# Side-chain substitutions in a minibinder against a nitrile hydratase alpha domain protein

The target is a nitrile hydratase alpha/thiocyanate hydrolase gamma domain-containing protein from Paenibacillaceae, possibly represented here by just one domain. All structures and binding outcomes below are computed rather than measured.

Target sequence: MSEAILRNQVIQKAWEDPGFKQRLLTDPKAALQEALGIELPDNITLRTVEEASNEFYLVIPPSPASGVMKTDLTTLSTW

Starting minibinder, 88 residues: SSNEEELLLLEAMLQRKKRLLPGFMLLMETRMASYEEIIEEAEAAGASPARVRRMKRQVRQFRREAHRIKMRMMRNIRRSKRRVAAAQ

Modelled complex:
Amino acid sequence: MSEAILRNQVIQKAWEDPGFKQRLLTDPKAALQEALGIELPDNITLRTVEEASNEFYLVIPPSPASGVMKTDLTTLSTW
Amino acid sequence: SSNEEELLLLEAMLQRKKRLLPGFMLLMETRMASYEEIIEEAEAAGASPARVRRMKRQVRQFRREAHRIKMRMMRNIRRSKRRVAAAQ
């Protein structure tokens, strides 16, 4: 299973559609739901940035050694 | 409440679950991209083979746990579909 299919689709759409890009940068949850029918759980925050050609972001994810999902499974199962 | 109200609720719950599944997948894809970049960079920087193997093992464990959650969400969607069908 490709692990980047949706991520790549979102990025490609932002490159092709300036209105979607602006919505994604301003309110990514709303942009994903309105344009793609993708909903993020209520307890999750997604932040987006646009890199300029001379700008890079160092992203520090949680250690994979902690292994446990950040998403609360109880919240997902109550739906 | 009426049976019609129950059917509308069950349908709304189903549709929300169907939207949440790709949302979860997008979040996991985003996290996996970060982990894959870190591993690639460590290999390029000459990290010991033992350290690289441990990093890959840890990321593989994370991926398996994410897959487990995905499968649970898919089972919940199938159950919700059966409930909607039974209420029709």
């Amino acid at each position: 299973m490709s692990e980047a299919i949706l991520r790549n689709q979102v990025i490609q759409k932002a490159w092709e559609d300036p209105g979607f890009k602006q919505r994604l940068l301003t309110d990514p949850k709303a942009a994903l739901q309105e344009a793609l029918g993708i909903e993020l759980p209520d307890n999750i925050t997604l932040r987006t940035v646009e890199e300029a050609s001379n700008e890079f972001y160092l992203v520090i994810p949680p250690s994979p050694a902690s292994g446990v999902m950040k998403t609360d499974l109880t919240t997902l199962s109550t739906w | 409440s009426s049976n019609e109200e129950e059917l509308l609720l069950l349908e709304a719950m189903l549709q929300r679950k169907k939207r949440l599944l790709p949302g979860f997948m997008l979040l996991m894809e985003t996290r996996m991209a970060s982990y894959e970049e870190i591993i690639e960079e460590a290999e390029a920087a000459g990290a010991s083979p033992a350290r690289v193997r441990r990093m890959k093992r840890q990321v593989r464990q994370f991926r398996r746990e994410a897959h487990r959650i995905k499968m649970r969400m898919m089972r919940n969607i199938r159950r919700s579909k059966r409930r909607v069908a039974a209420a029709q």

The binder engages through two helices. On the first, Arg16 and Arg19 form salt bridges with target Glu39, Leu26 and Leu27 meet hydrophobic side chains, and Glu29 hydrogen-bonds to the backbone of target Ile5, Leu6 and Arg7. Further along, Tyr35 lies against target Pro61 and Pro64. The second helix follows the target from Pro64 toward its C-terminus.

Each design alters the incumbent, the best design so far, and is compared with it. Substitutions always refer to the binder.

1. Once Leu20Val and Ser34Leu are made, the predicted interaction with the target is strengthened. Val20 keeps leucine's contacts with target Glu39, Pro41 and Trp79. Leu34 retains serine's contact with target Pro61 and adds Val59, a nonpolar match that may explain the gain. Binder Phe24 also settles against target Val68 and Met69. This design becomes the incumbent.

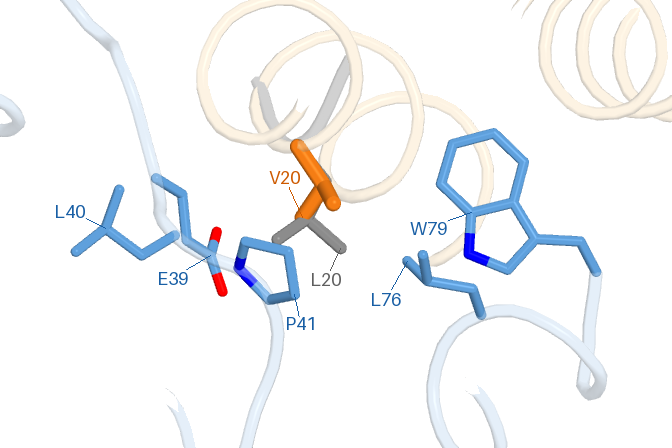
Leu20Val near target Glu39, Pro41 and Trp79, with the old side chain gray, the new one orange and target residues blue. Here and below, any dashes link polar atoms that lie close in one sampled model; a bond that most other predictions lack is treated as absent in the text.

2. Binding after Lys17Glu, Arg31Leu and Ile77Leu is predicted to deteriorate sharply. Positions 17 and 77 both let go of target Trp79, and Leu31 only grazes target Pro62, where arginine rested. Reach and shape seem to matter, since even an isomer of isoleucine loses its contact here. The incumbent stays.

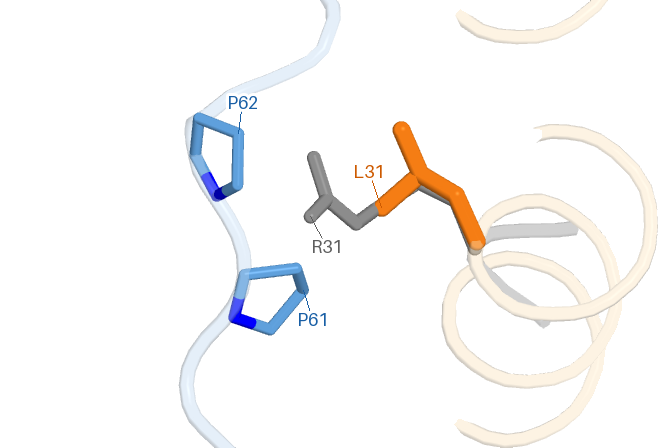
Arg31Leu beside target Pro61 and Pro62.

3. Owing to Arg16Val, Leu26Phe and Leu27Met, the modelled complex weakens greatly. No reliable pose emerges, so only the old contacts can guide us. Valine cannot reproduce Arg16's salt bridges to target Glu39 and Asp42. The leucines nestled against target residues including Leu6, Leu32, Leu40 and Ile44, where differently shaped side chains may fit poorly. The design is dropped.

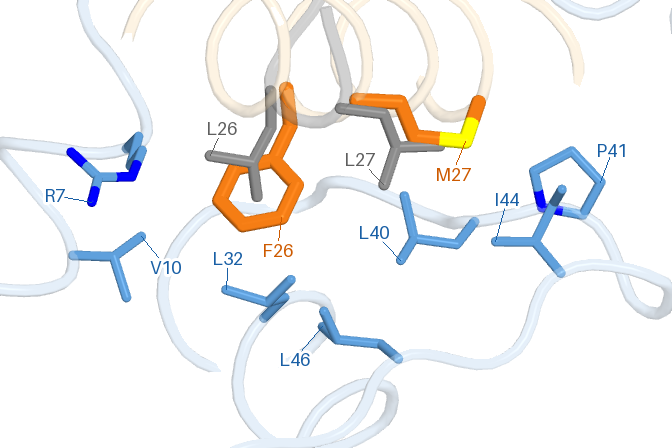
Leu26Phe and Leu27Met among target Arg7, Val10, Leu32, Leu40 and Ile44.

4. For Lys17Leu, Thr30Asp and Ile77Met, predicted binding goes far down. The binder cannot be placed with confidence. Lys17 and Ile77 both leaned on target Trp79, while Thr30 just brushed target Arg7. Disturbed packing around the tryptophan is one possible cause, and the incumbent is kept.

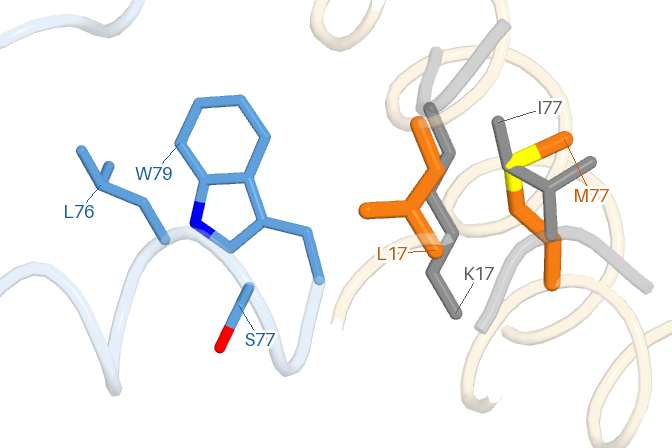
Lys17Leu and Ile77Met near target Leu76, Ser77 and Trp79.

5. Once Pro22Met, Phe62Asn and Met73Leu are made, the predicted interaction is severely undermined. Met22 adds target Leu6 to proline's contact with Ile38. Asn62 keeps phenylalanine's neighbors and gains backbone hydrogen bonds to target Pro64 and Val68, but Leu73 loses methionine's contact with target Trp79. The new bonds may not repay the loss of aromatic surface and packing. None of these substitutions is kept.

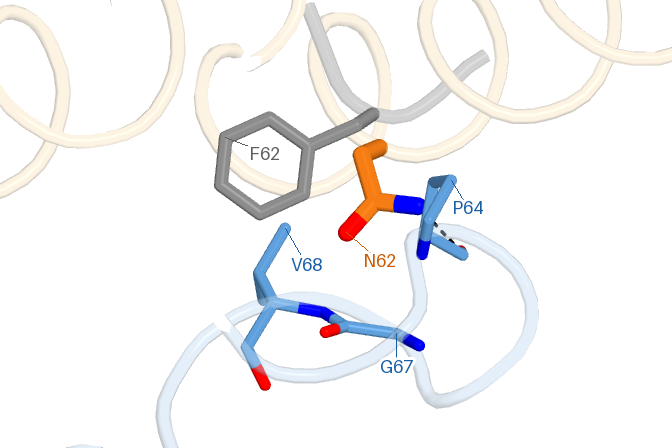
Phe62Asn beside target Pro64, Gly67 and Val68.

6. Predicted binding after Arg16Lys and Pro22Lys remains comparable. Lys16 preserves the salt bridge to target Glu39 while giving up the one to Asp42, suggesting that Asp42 is the more dispensable partner. Lys22 lies against target Ile38 as proline did, presumably through its hydrocarbon stem. The incumbent is unchanged.

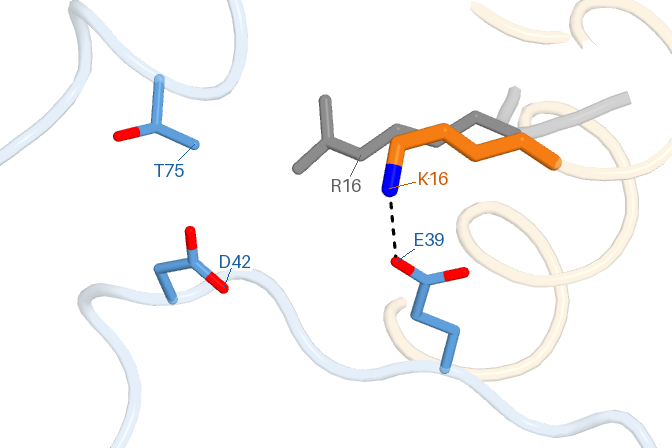
Arg16Lys near target Glu39, Asp42 and Thr75.

7. With Arg19Phe, Glu65Asp and Ala66Ile, the modelled complex becomes much weaker. It has no dependable pose. Arg19 held target Glu39 through a backbone hydrogen bond and a salt bridge, and phenylalanine cannot supply the charge. Aspartate may be too short for Glu65's bond to the backbone of target Val68, while isoleucine adds bulk where Ala66 scarcely met that residue. The incumbent stays.

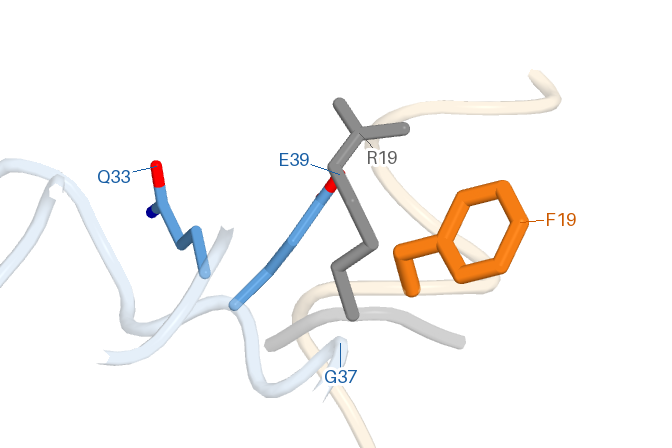
Arg19Phe near target Gln33, Gly37 and Glu39.

8. For Arg16Asn, Pro22Val and Leu26Trp, predicted binding drops steeply. Asn16 forms no salt bridge, Arg19 loses its own to target Glu39, and Val22 leaves target Ile38. Trp26 keeps target Leu6 and Leu32 but trades Arg7 and Val10 for Glu3, as though the large ring cannot sit where leucine did. The design is discarded.

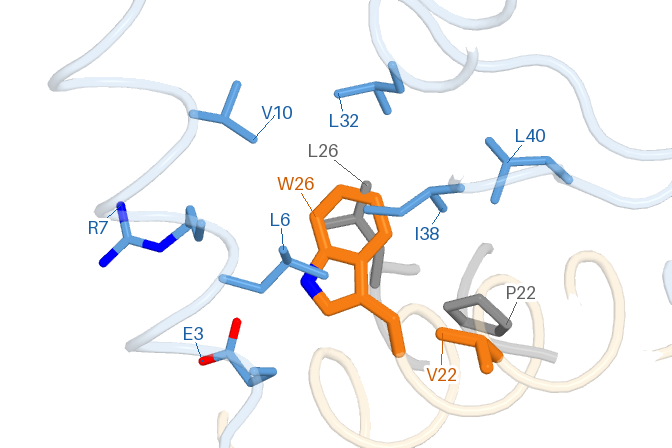
Leu26Trp and Pro22Val among target Glu3, Leu6, Arg7, Leu32 and Ile38.

9. Once Phe24Leu, Glu29Tyr and Leu34Ile are made, the predicted interaction is badly undermined. Tyr29 touches only target Glu3, losing glutamate's hydrogen bonds to the backbone of Ile5, Leu6 and Arg7. A carboxylate suits the exposed amides at the start of a helix, a role a phenol ring fills poorly. Leu24 moves from target Val68 and Met69 to Pro41, and Ile34 loses target Val59. The incumbent stands.

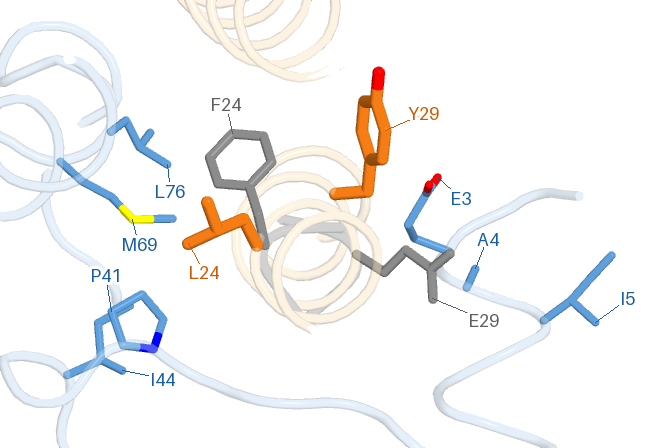
Glu29Tyr and Phe24Leu with target Glu3, Ala4, Ile5, Pro41 and Met69.

10. Binding after Leu34Phe, Glu36Ser and Ala66Val is predicted to deteriorate greatly. Phe34 keeps target Pro61 but misses Val59, Ser36 loses glutamate's contact with target Ser2, and Val66, like alanine, hardly meets target Val68. Binder Leu26 and Leu27 also shed some packing. These modest changes do not fully explain so large a fall. The design is set aside.

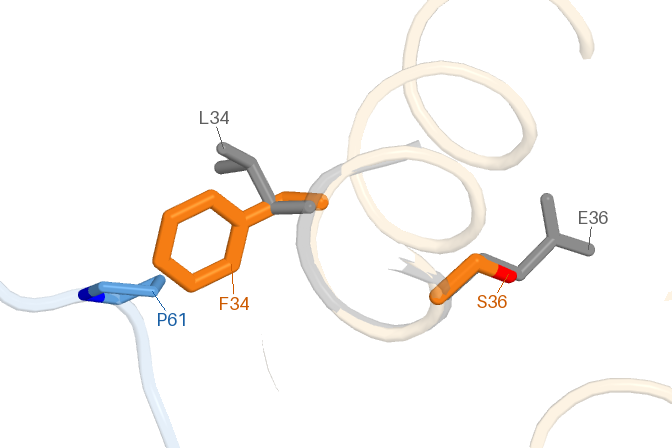
Leu34Phe and Glu36Ser with target Pro61, the old binder laid onto the new pose.

11. Owing to Lys17His, Met28Ala and Glu29Lys, the modelled complex weakens drastically. The pose shifts, with His17 exchanging target Trp79 for Leu76, and Ala28 losing methionine's contact with target Val68. Lysine's ammonium group cannot accept hydrogen bonds, so position 29 again releases the target backbone, plausibly freeing the binder to slide. The incumbent remains.

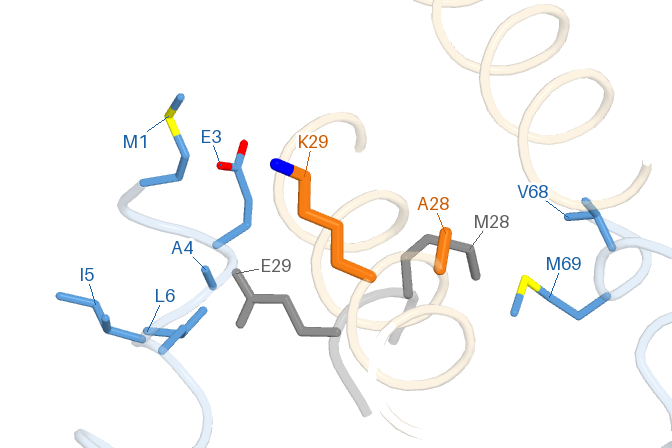
Glu29Lys and Met28Ala near target Glu3, Ile5, Leu6, Val68 and Met69.

12. For Arg16Ser, Arg19Lys and Met25Glu, predicted binding falls a long way. Ser16 hydrogen-bonds to target Glu39 and Lys19 keeps the backbone bond, but neither forms a salt bridge. Glu25 loses methionine's light touch on target Leu6, and binder Glu29 loosens its hold nearby. Neutral hydrogen bonds seem a poor replacement for charge pairing here. Nothing is carried forward.

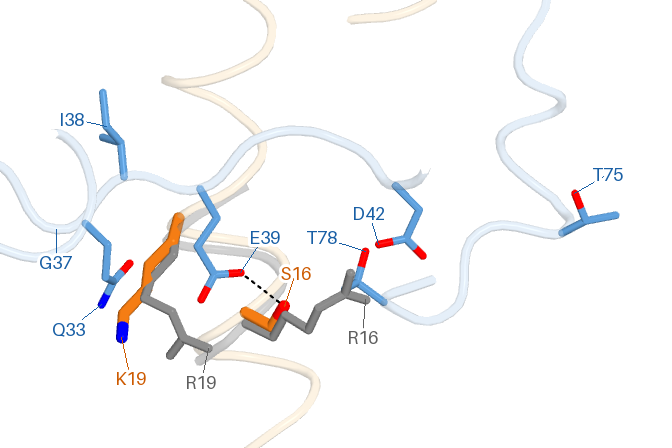
Arg19Lys and Arg16Ser near target Gly37, Glu39 and Asp42.

13. Once Pro22Lys, Thr30Met and Glu36Asn are made, the predicted interaction is strengthened. Lys22 maintains the contact with target Ile38, and Asn36 gives up target Ser2. Where threonine only skimmed target Arg7, the longer, nonpolar Met30 reaches target Leu46. That contact is a plausible source of the gain, though it is not tested alone. This is the new incumbent.

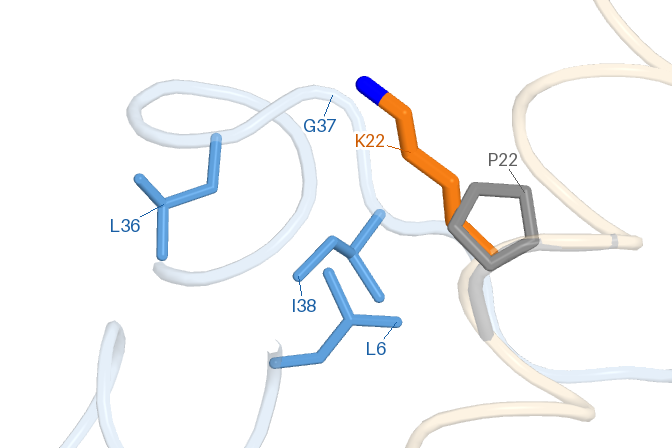
Pro22Lys beside target Leu6, Leu36, Gly37 and Ile38.

14. Predicted binding after Arg16Asn, Lys17Arg and Ile69Val deteriorates markedly. As in design 8, Asn16 hardly reaches target Glu39, and Arg19's salt bridge disappears too. Arg17 keeps lysine's charge but not its contact with target Trp79, while Val69 switches from target Val68 to Ser77. The repeated loss at Glu39 hints that positions 16 and 19 work together. The incumbent stays.

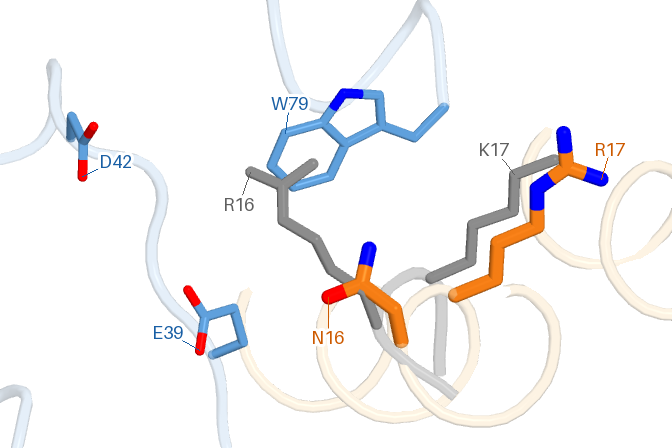
Arg16Asn and Lys17Arg with target Glu39, Asp42 and Trp79.

15. With Phe24His, Leu34Arg and Gln58Glu, the modelled complex holds about as well as before. His24 exchanges packing against target Val68 and Met69 for a hydrogen bond to Thr71. Arg34 still covers target Val59 and Pro61, probably with its long stem, and Glu58 keeps target Pro64 and Ala65. These sites appear to tolerate polar groups, but the design does not displace the incumbent.

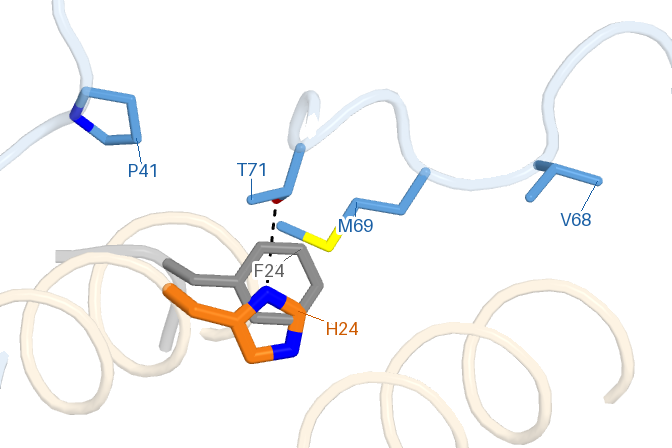
Phe24His among target Pro41, Val68, Met69 and Thr71.

16. For Val20Ile, Tyr35Leu and Met73Ser, predicted binding goes down sharply. Leu35 keeps target Pro61 and Pro64 and adds Met69, but lacks tyrosine's hydroxyl and loses the bond to the backbone of Pro62. Ile20 trades target Pro41 for Leu76, and Ser73 loses a faint contact with Leu76. The missing hydrogen bond may contribute to the drop. The incumbent is retained.

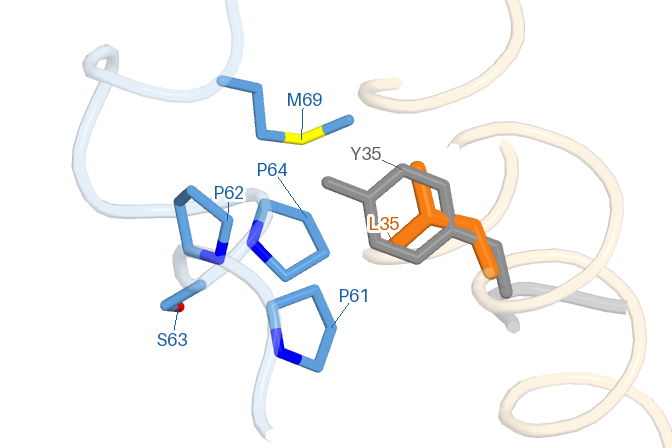
Tyr35Leu beside target Pro61, Pro62, Pro64 and Met69.

17. Once Arg16Lys, Ala47Met and Arg72Phe are made, the predicted interaction grows stronger. Lys16 again keeps the salt bridge to target Glu39 without Asp42, and now touches Thr78. Loop position 47 has no lasting target contact before or after. Arg72 merely grazed target Leu73, whereas Phe72 rests on target Thr74 and Trp79, so aromatic packing may underlie the gain. This design takes over as incumbent.

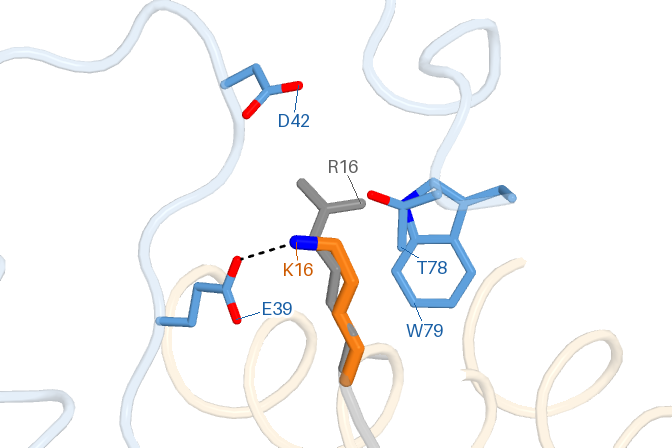
Arg16Lys near target Glu39, Asp42, Thr78 and Trp79.

18. Binding after Glu29Asp, Phe72Gln and Asn76Asp is predicted to deteriorate. The shorter Asp29 still bonds to the backbone of target Leu6 and Arg7, but loses Ile5. Gln72 abandons target Thr74 and Trp79, and Asp76 loses asparagine's packing and backbone hydrogen bond with Trp79. Keeping a carboxylate at 29 may be why the fall is milder than in designs 9 and 11. The incumbent stays.

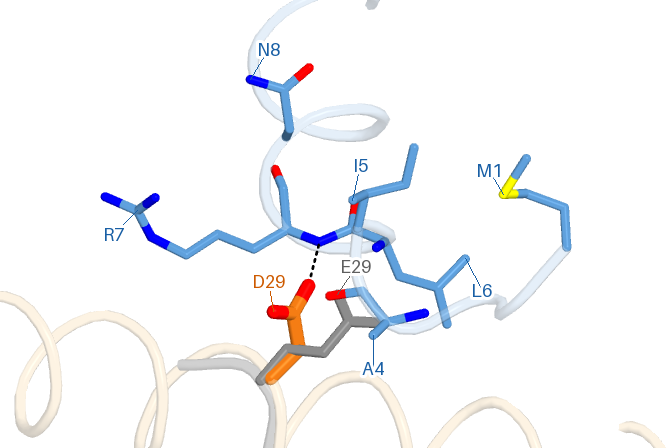
Glu29Asp beside target Ala4, Ile5, Leu6 and Arg7.

Design 17 is the best overall, with a confidently modelled interface and predicted binding far better than at the start. It carries Arg16Lys, Leu20Val, Pro22Lys, Thr30Met, Ser34Leu, Glu36Asn, Ala47Met and Arg72Phe.

Final sequence: SSNEEELLLLEAMLQKKKRVLKGFMLLMEMRMALYNEIIEEAEAAGMSPARVRRMKRQVRQFRREAHRIKMFMMRNIRRSKRRVAAAQ

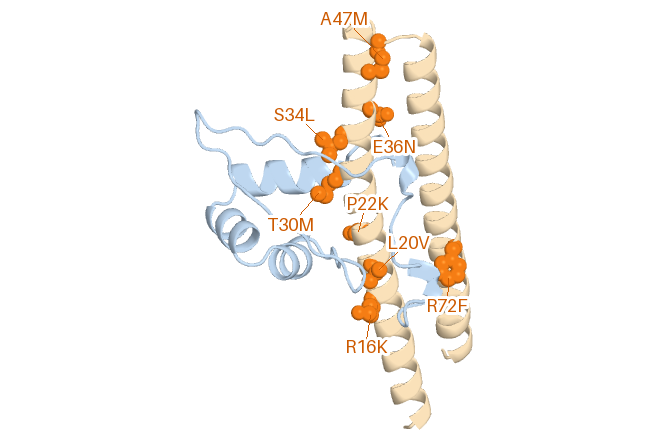
The final complex, with the target pale blue, the binder pale orange and side chains that differ from the start as orange spheres.

Because substitutions come in groups, advice on any single position is an inference. The predictions favor polar anchors: lysine or arginine at binder position 16 and arginine at 19 for target Glu39, glutamate at 29 for the backbone of target Ile5 to Arg7, and tyrosine at 35 for the backbone of target Pro62.

Between these anchors, they favor well-fitted nonpolar side chains: valine at 20, leucines at 26 and 27, methionine at 30 for target Leu46, and leucine or arginine's stem at 34 for target Val59 and Pro61. Binder Phe62 and Glu65 line the target around Val68, while binder Lys17, Phe72, Met73, Asn76 and Ile77 gather around target Trp79.

Binder positions 22, 24 and 58 appear more accommodating. The predictions argue against neutral residues at 16 or 19, losing the carboxylate at 29, large rings at 26, and changes that release target Trp79.